A review of minibinder variants against a DUF302 domain-containing protein

The most distinctive residue of the site was the isoleucine that ended the target chain, a branched hydrophobic side chain lying beside a helix with charged residues around it. The target was a DUF302 domain-containing protein from Betaproteobacteria, and the binder was a helical minibinder of 69 residues. All structures and effects on binding described here came from computation, not measurement.

Target sequence: MILASSISFAAKPLPSIDSSKAIYVVPVEPNVSYDDVITSLKVISEGLNFVNPANFPIGEHMKLRGQAPEGVLEVRSFCNLGLGAEIMLDHPEFVVFAPCRIGIYEQKGQLYLAIDRPTYDLKSIKNPTPRAQKAAQALENTLIQIIDKARKGDI

Starting binder sequence: SREESRRALALRMIARANGGSLSPELRREAEAFLDEVERATARMSKEEAYAVRRREATGFRDENRSRNV

Predicted structure:
Amino acid sequence: MILASSISFAAKPLPSIDSSKAIYVVPVEPNVSYDDVITSLKVISEGLNFVNPANFPIGEHMKLRGQAPEGVLEVRSFCNLGLGAEIMLDHPEFVVFAPCRIGIYEQKGQLYLAIDRPTYDLKSIKNPTPRAQKAAQALENTLIQIIDKARKGDI
Amino acid sequence: SREESRRALALRMIARANGGSLSPELRREAEAFLDEVERATARMSKEEAYAVRRREATGFRDENRSRNV
């Protein structure tokens, strides 16, 4: 690695995107707590003018039914309304994928962040407009930025 | 408050780059630096303030990485 000595403490690189899959998952780094992840998501989304209209405490509801999950299991909705509008003004059926969702779950003691990829969802739409394509890509890039920072507990 | 939470997260970010904790000296330096950045960004829009705060905090972390080792 050409820059190993100058970036020896850098965070691990993001996993590559598998274009055949809707779900993109990144592991949360060691020593980053759930509370750090949540605070990071809120700070970053606010700084990027995302809204957080809903949080879905799925695991808590499962617990109340006697079906408690292994650990954390929830969805937090984060949306950029401008980018969303650029898709939905041309293709209102895209609303079934909105608002954007960040999944937070724990499996075998490892915390994960996951997104539903907007560019993959757009494949369900016939002849998407150029602005919808650009907006979906921009939204996906921003969501990946958000979870990349949150998995590291960064601001 | 969100401001307090943001500051606390930035300190934990710096601590993680230094073995998980901050020496008293590094904590004092980090707190003073972050307070200065907060004051310098107080009149900016949220978006501008976020960009500056992130850049400065990340730079401080990188310049002071592994001071505990």

In the starting model, the binder's first and third helices surrounded that isoleucine, I155. Binder L9 and Y50 also lay against the target helix, and binder arginines formed salt bridges with target D36, E46 and D154. This design was the first running best.

The first mutant carried E to P at position 47, and the modeled complex suggested that this loosened binding relative to the running best. The glutamate, in the binder's third helix, had only grazed target G47 and N49, and the mutant could not be placed reliably. Proline lacks a backbone amide hydrogen and may have disturbed the helix.

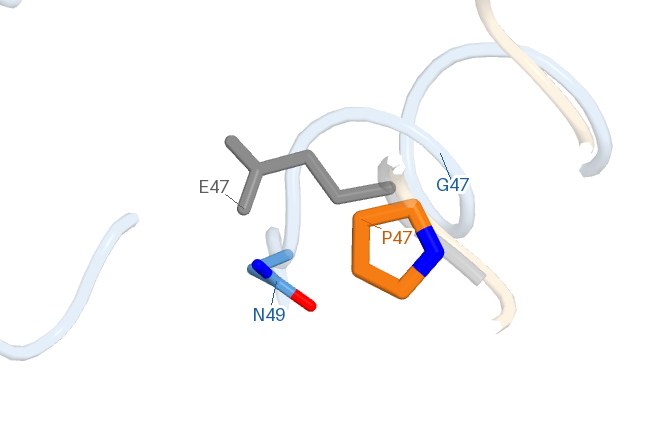
E to P at position 47, overlaid on the earlier pose near target G47 and N49, with the old side chain gray, the new one orange and target residues blue. In every panel, a dashed line is a polar contact in that particular model; the discussion ignores those that don't recur across predictions.

When K to Q at position 46 was introduced, what we saw was much looser predicted binding. The lysine, also in the third helix, had merely brushed target G47, and no dependable pose emerged with glutamine. Its charge may have mattered near target E46, but so faint a contact did not explain the loss.

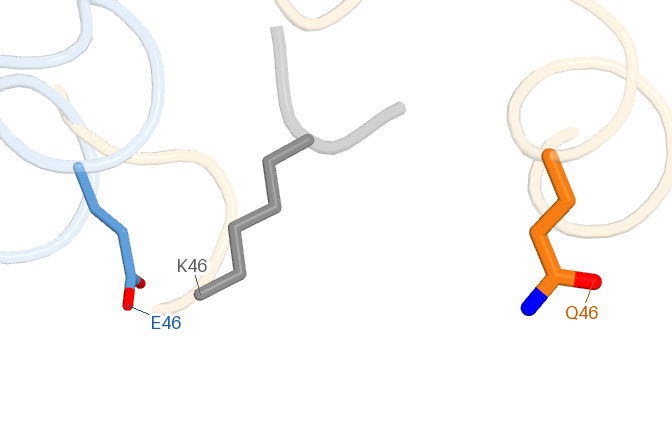
K to Q at position 46, overlaid on the earlier pose beside target E46.

With M to L at position 13 and S to P at position 66, the computed verdict for binding was severe impairment. Binder M13, in the first helix, had rested on target D154 and I155, while binder S66 sat in a loop without lasting target contact. The mutant's placement was uncertain, and neither replacement could be blamed separately.

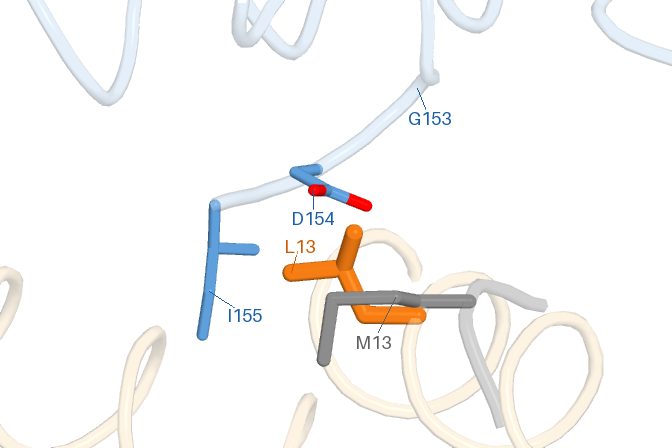
M to L at position 13, overlaid on the earlier pose with target G153, D154 and I155.

With R to K at position 54 present, the binder's predicted hold on the target loosened. From the third helix, the arginine had lain against target K149 and I155 and hydrogen-bonded to the I155 backbone. Lysine gave no trustworthy pose. It plausibly kept the repulsion from target K149 while making that hydrogen bond less well.

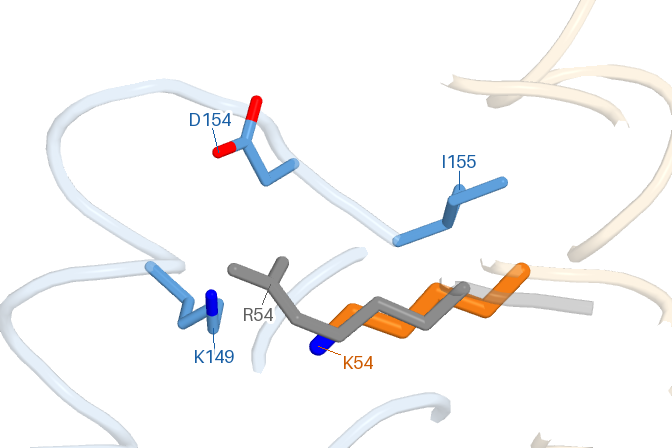
R to K at position 54, with target K149, D154 and I155.

R to L at position 12 and R to K at position 54, applied together, yielded a far looser binder in the prediction. Binder R12, in the first helix, had formed a salt bridge with target D36, which leucine could not make. The mutant had no reliable pose, but it fared worse than the lysine replacement alone, suggesting that the bridge was useful.

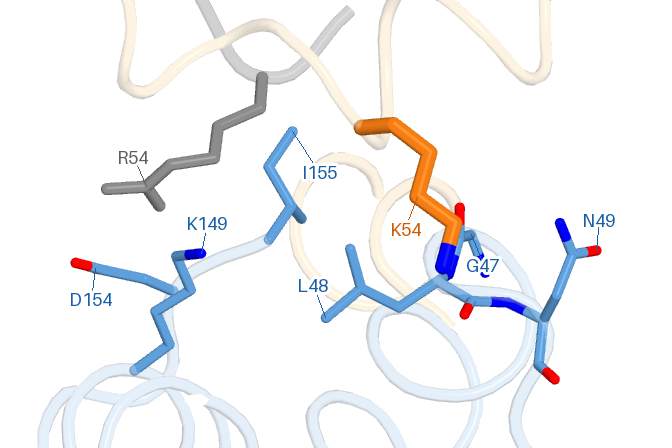
R to K at position 54, overlaid on the earlier pose with target L48, K149, D154 and I155.

For L to E at position 9, the modeling suggested much looser binding than the running best. The leucine had reached from the first helix to target D36, T39, S40 and I155, and with glutamate the binder found no convincing position. Burying a negative charge between an aspartate and a hydrophobic side chain was probably costly.

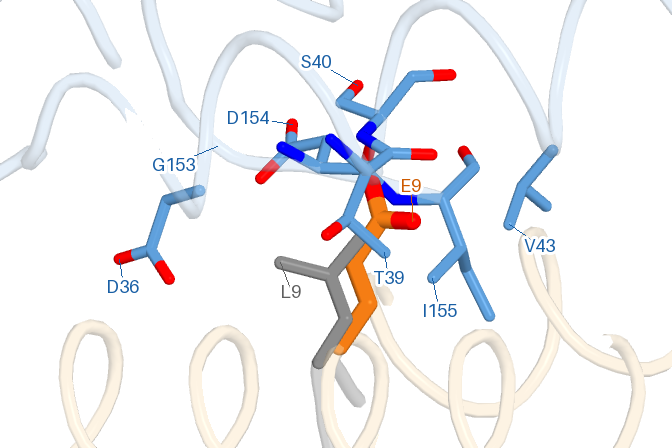
L to E at position 9, overlaid on the earlier pose among target D36, T39, S40 and I155.

When L to M at position 9 and Y to T at position 50 were introduced, we saw far looser computed binding. Binder Y50, in the third helix, had covered target I44, G47, L48 and I155, a surface likely too broad for threonine, and flexible methionine may have filled the leucine's place less well. The pose was unresolved, and the two effects could not be separated.

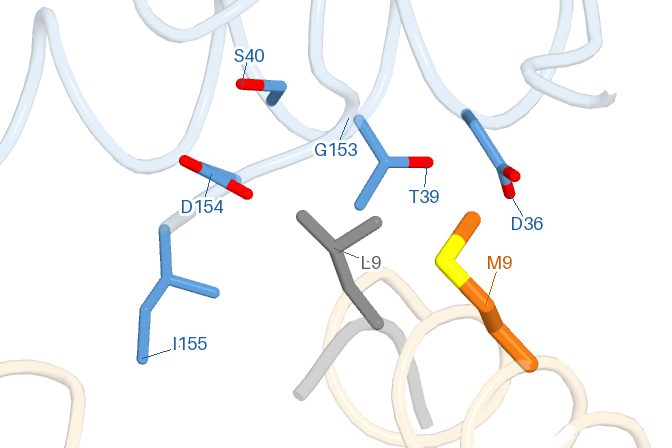
L to M at position 9, overlaid on the earlier pose among target D36, T39, S40 and I155.

With R to L at position 2 and R to V at position 54, the predicted verdict was a large improvement. Binder R2, in the first helix, had paired with target E46 but sat close to the positive target K42. Leucine instead lay against target K42, V43 and E46. Valine kept the contact with target I155, giving up the backbone hydrogen bond and removing the positive charge beside target K149. Binder K46, E47 and Y50 also gained contacts with target E46, N49 and V43, respectively. Relief of charge repulsion was a likely reason, although neither replacement was tested alone. Both were carried forward in the new running best.

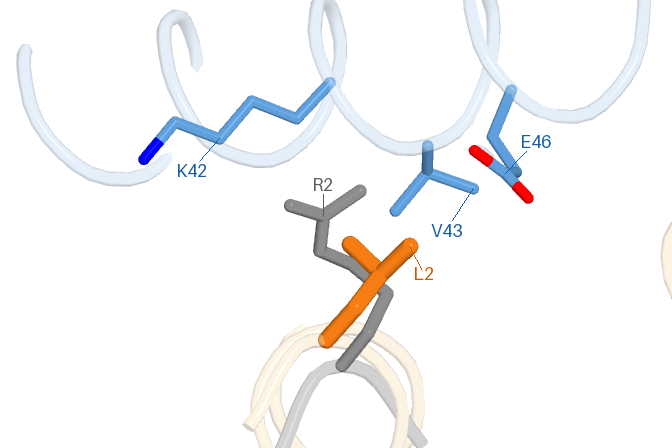
R to L at position 2, with target K42, V43 and E46.

Once M to Y at position 13 and Y to V at position 50 were present, the modeled hold loosened greatly. Binder Y50 had spanned target V43, I44, G47, L48 and I155 and hydrogen-bonded to target K149. Valine probably could not reach as far, and a ring at position 13 may have crowded the end of the target chain. With no credible pose for the pair, the cause stayed open.

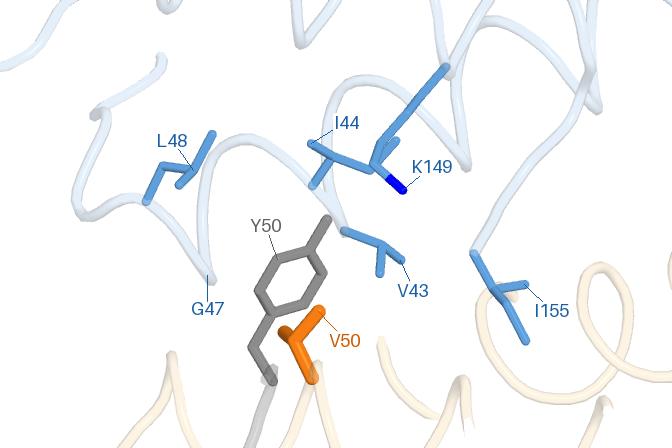
Y to V at position 50, with target V43, I44, G47, L48, K149 and I155.

A to I at position 57, applied to the running best, yielded a binder predicted to be tighter. The alanine in the third helix had scarcely reached target I155, whereas isoleucine packed against it. The added hydrophobic contact apparently outweighed the packing lost between binder A10 and target I155 and between binder Y50 and target V43. This mutant became the running best.

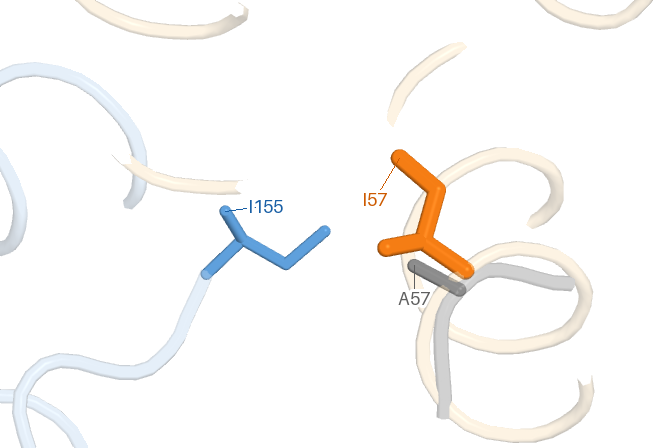
A to I at position 57, with target I155.

The modeled complex suggested that L to F at position 9 loosened binding sharply. Phenylalanine touched the same target residues as leucine had: D36, T39, S40, G153 and I155. However, binder L2 lost target K42 and V43, and binder R16 lost target V32. The larger ring may have kept the first helix from seating closely.

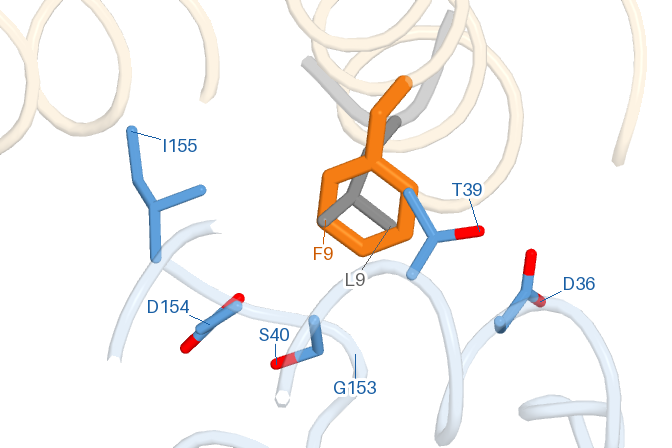
L to F at position 9, with target D36, T39, S40, G153 and I155.

When S to A at position 66 was introduced, what we saw was roughly steady predicted binding. Neither side chain made persistent contact with the target from this loop, and the replacement was not kept.

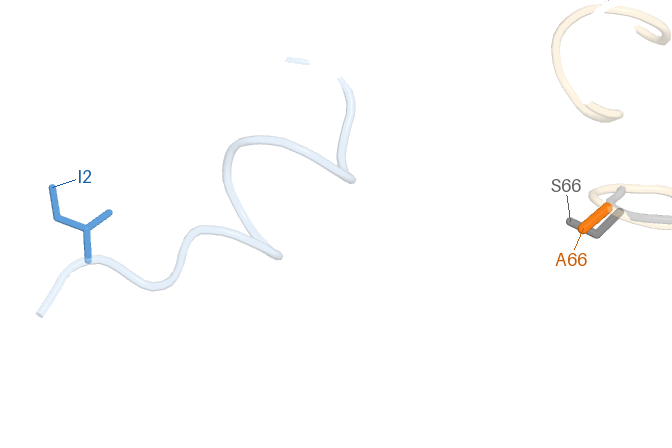
S to A at position 66, with target I2.

With Y to E at position 50, the computed verdict was impairment. The tyrosine had covered target I44, G47, L48 and I155, with hydrogen bonds to target K149 and the I155 backbone. Glutamate retained only G47, and binder L9 lost target D36. New polar contacts from binder K46 to target E46 and N49 may have partly offset the loss of the ring.

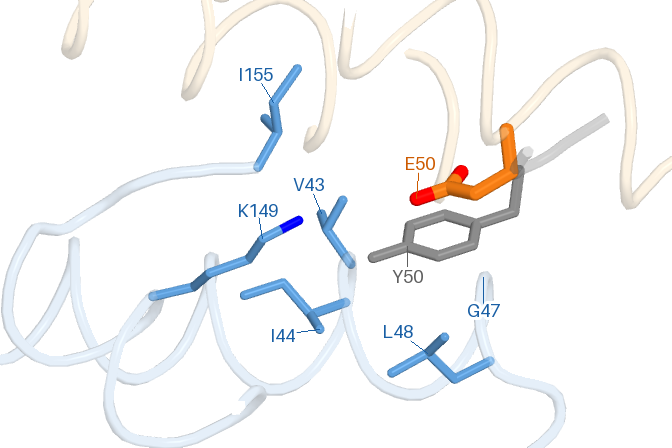
Y to E at position 50, with target I44, G47, L48, K149 and I155.

With R to F at position 53 present, the binder's predicted hold tightened. The arginine in the third helix had only skimmed target E46 and I155, and phenylalanine only skimmed I155, so direct contacts did not explain the gain. Elsewhere, binder R6 gained target I155, binder L9 traded target D36 for V43, and binder K46 formed a salt bridge with target E46, while binder L2 lost target K42 and V43. The benefit may thus have been indirect. This mutant became the running best.

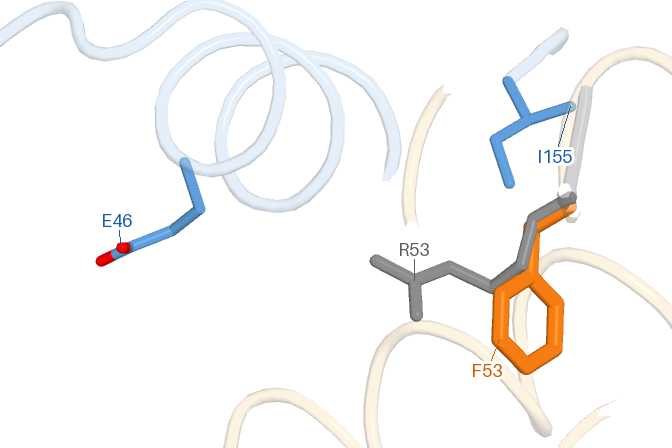
R to F at position 53, with target E46 and I155.

Y to N at position 50, applied to this binder, yielded much looser predicted binding. In place of the tyrosine's broad cover of target V43, I44, G47, L48 and I155, asparagine hydrogen-bonded to the V43 backbone and touched target E46. The binder shifted, gaining some contacts along its first helix but losing others, including that of binder R6 with target I155. A small polar side chain seemed a poor substitute on this hydrophobic patch.

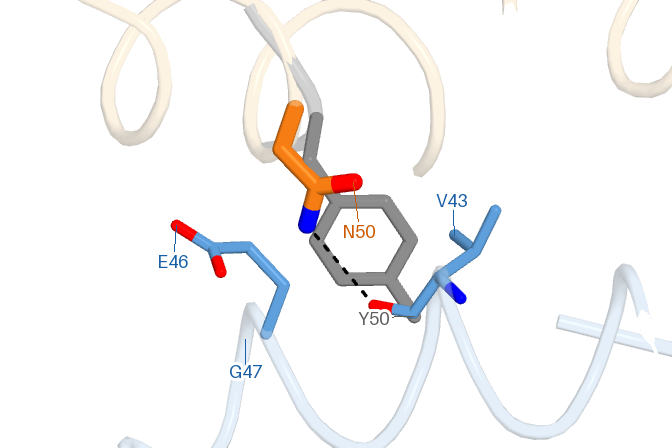
Y to N at position 50, with the old binder overlaid on the new pose near target V43, E46 and G47.

For R to E at position 6 together with I to M at position 57, the modeled complex suggested looser binding. Binder R6, in the first helix, had lain against target V43 and I155. Glutamate instead touched target T39 and V43 and paired with target K42, as did binder E3. Methionine still contacted target I155, but the pose moved, and binder L2 and L9 lost target E46 and V43, respectively. The new salt bridges apparently did not compensate, though the loss could not be assigned to either replacement.

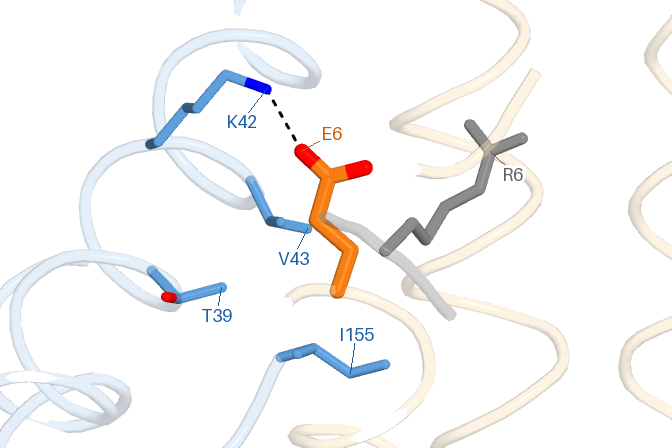
R to E at position 6, with target T39, K42, V43 and I155.

The best design overall carried R to L at position 2, R to F at position 53, R to V at position 54 and A to I at position 57. It was predicted to bind far better than the start, and its interface was modeled with confidence.

Final binder sequence: SLEESRRALALRMIARANGGSLSPELRREAEAFLDEVERATARMSKEEAYAVFVREITGFRDENRSRNV

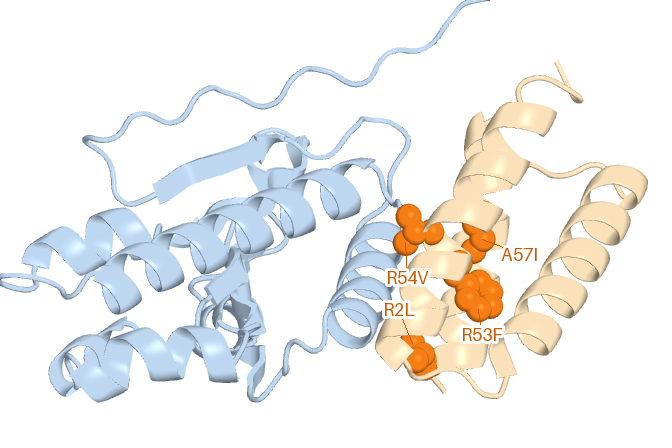
The whole final complex, with the target pale blue, the binder pale orange and the side chains that differ from the start as orange spheres.

Taken together, the predictions favored a binder that enclosed target I155 in hydrophobic side chains. Binder position 9 suited leucine rather than a charge or a larger ring, and position 50 called for the broad tyrosine ring across target V43, I44, G47 and L48. Isoleucine did better than alanine at position 57, and phenylalanine better than arginine at 53. Leucine at 2 and valine at 54 were favored as a pair, while methionine at 13 was only ever replaced alongside another residue. Around this core, the favored design matched the target's acids with positive charges: binder R12 and R16 with target D36, binder K46 with target E46, and binder R61 with target D154. The predictions argued against proline at binder position 47, glutamine at 46, smaller side chains at 50 and, more tentatively, positive charges close to target K42 and K149.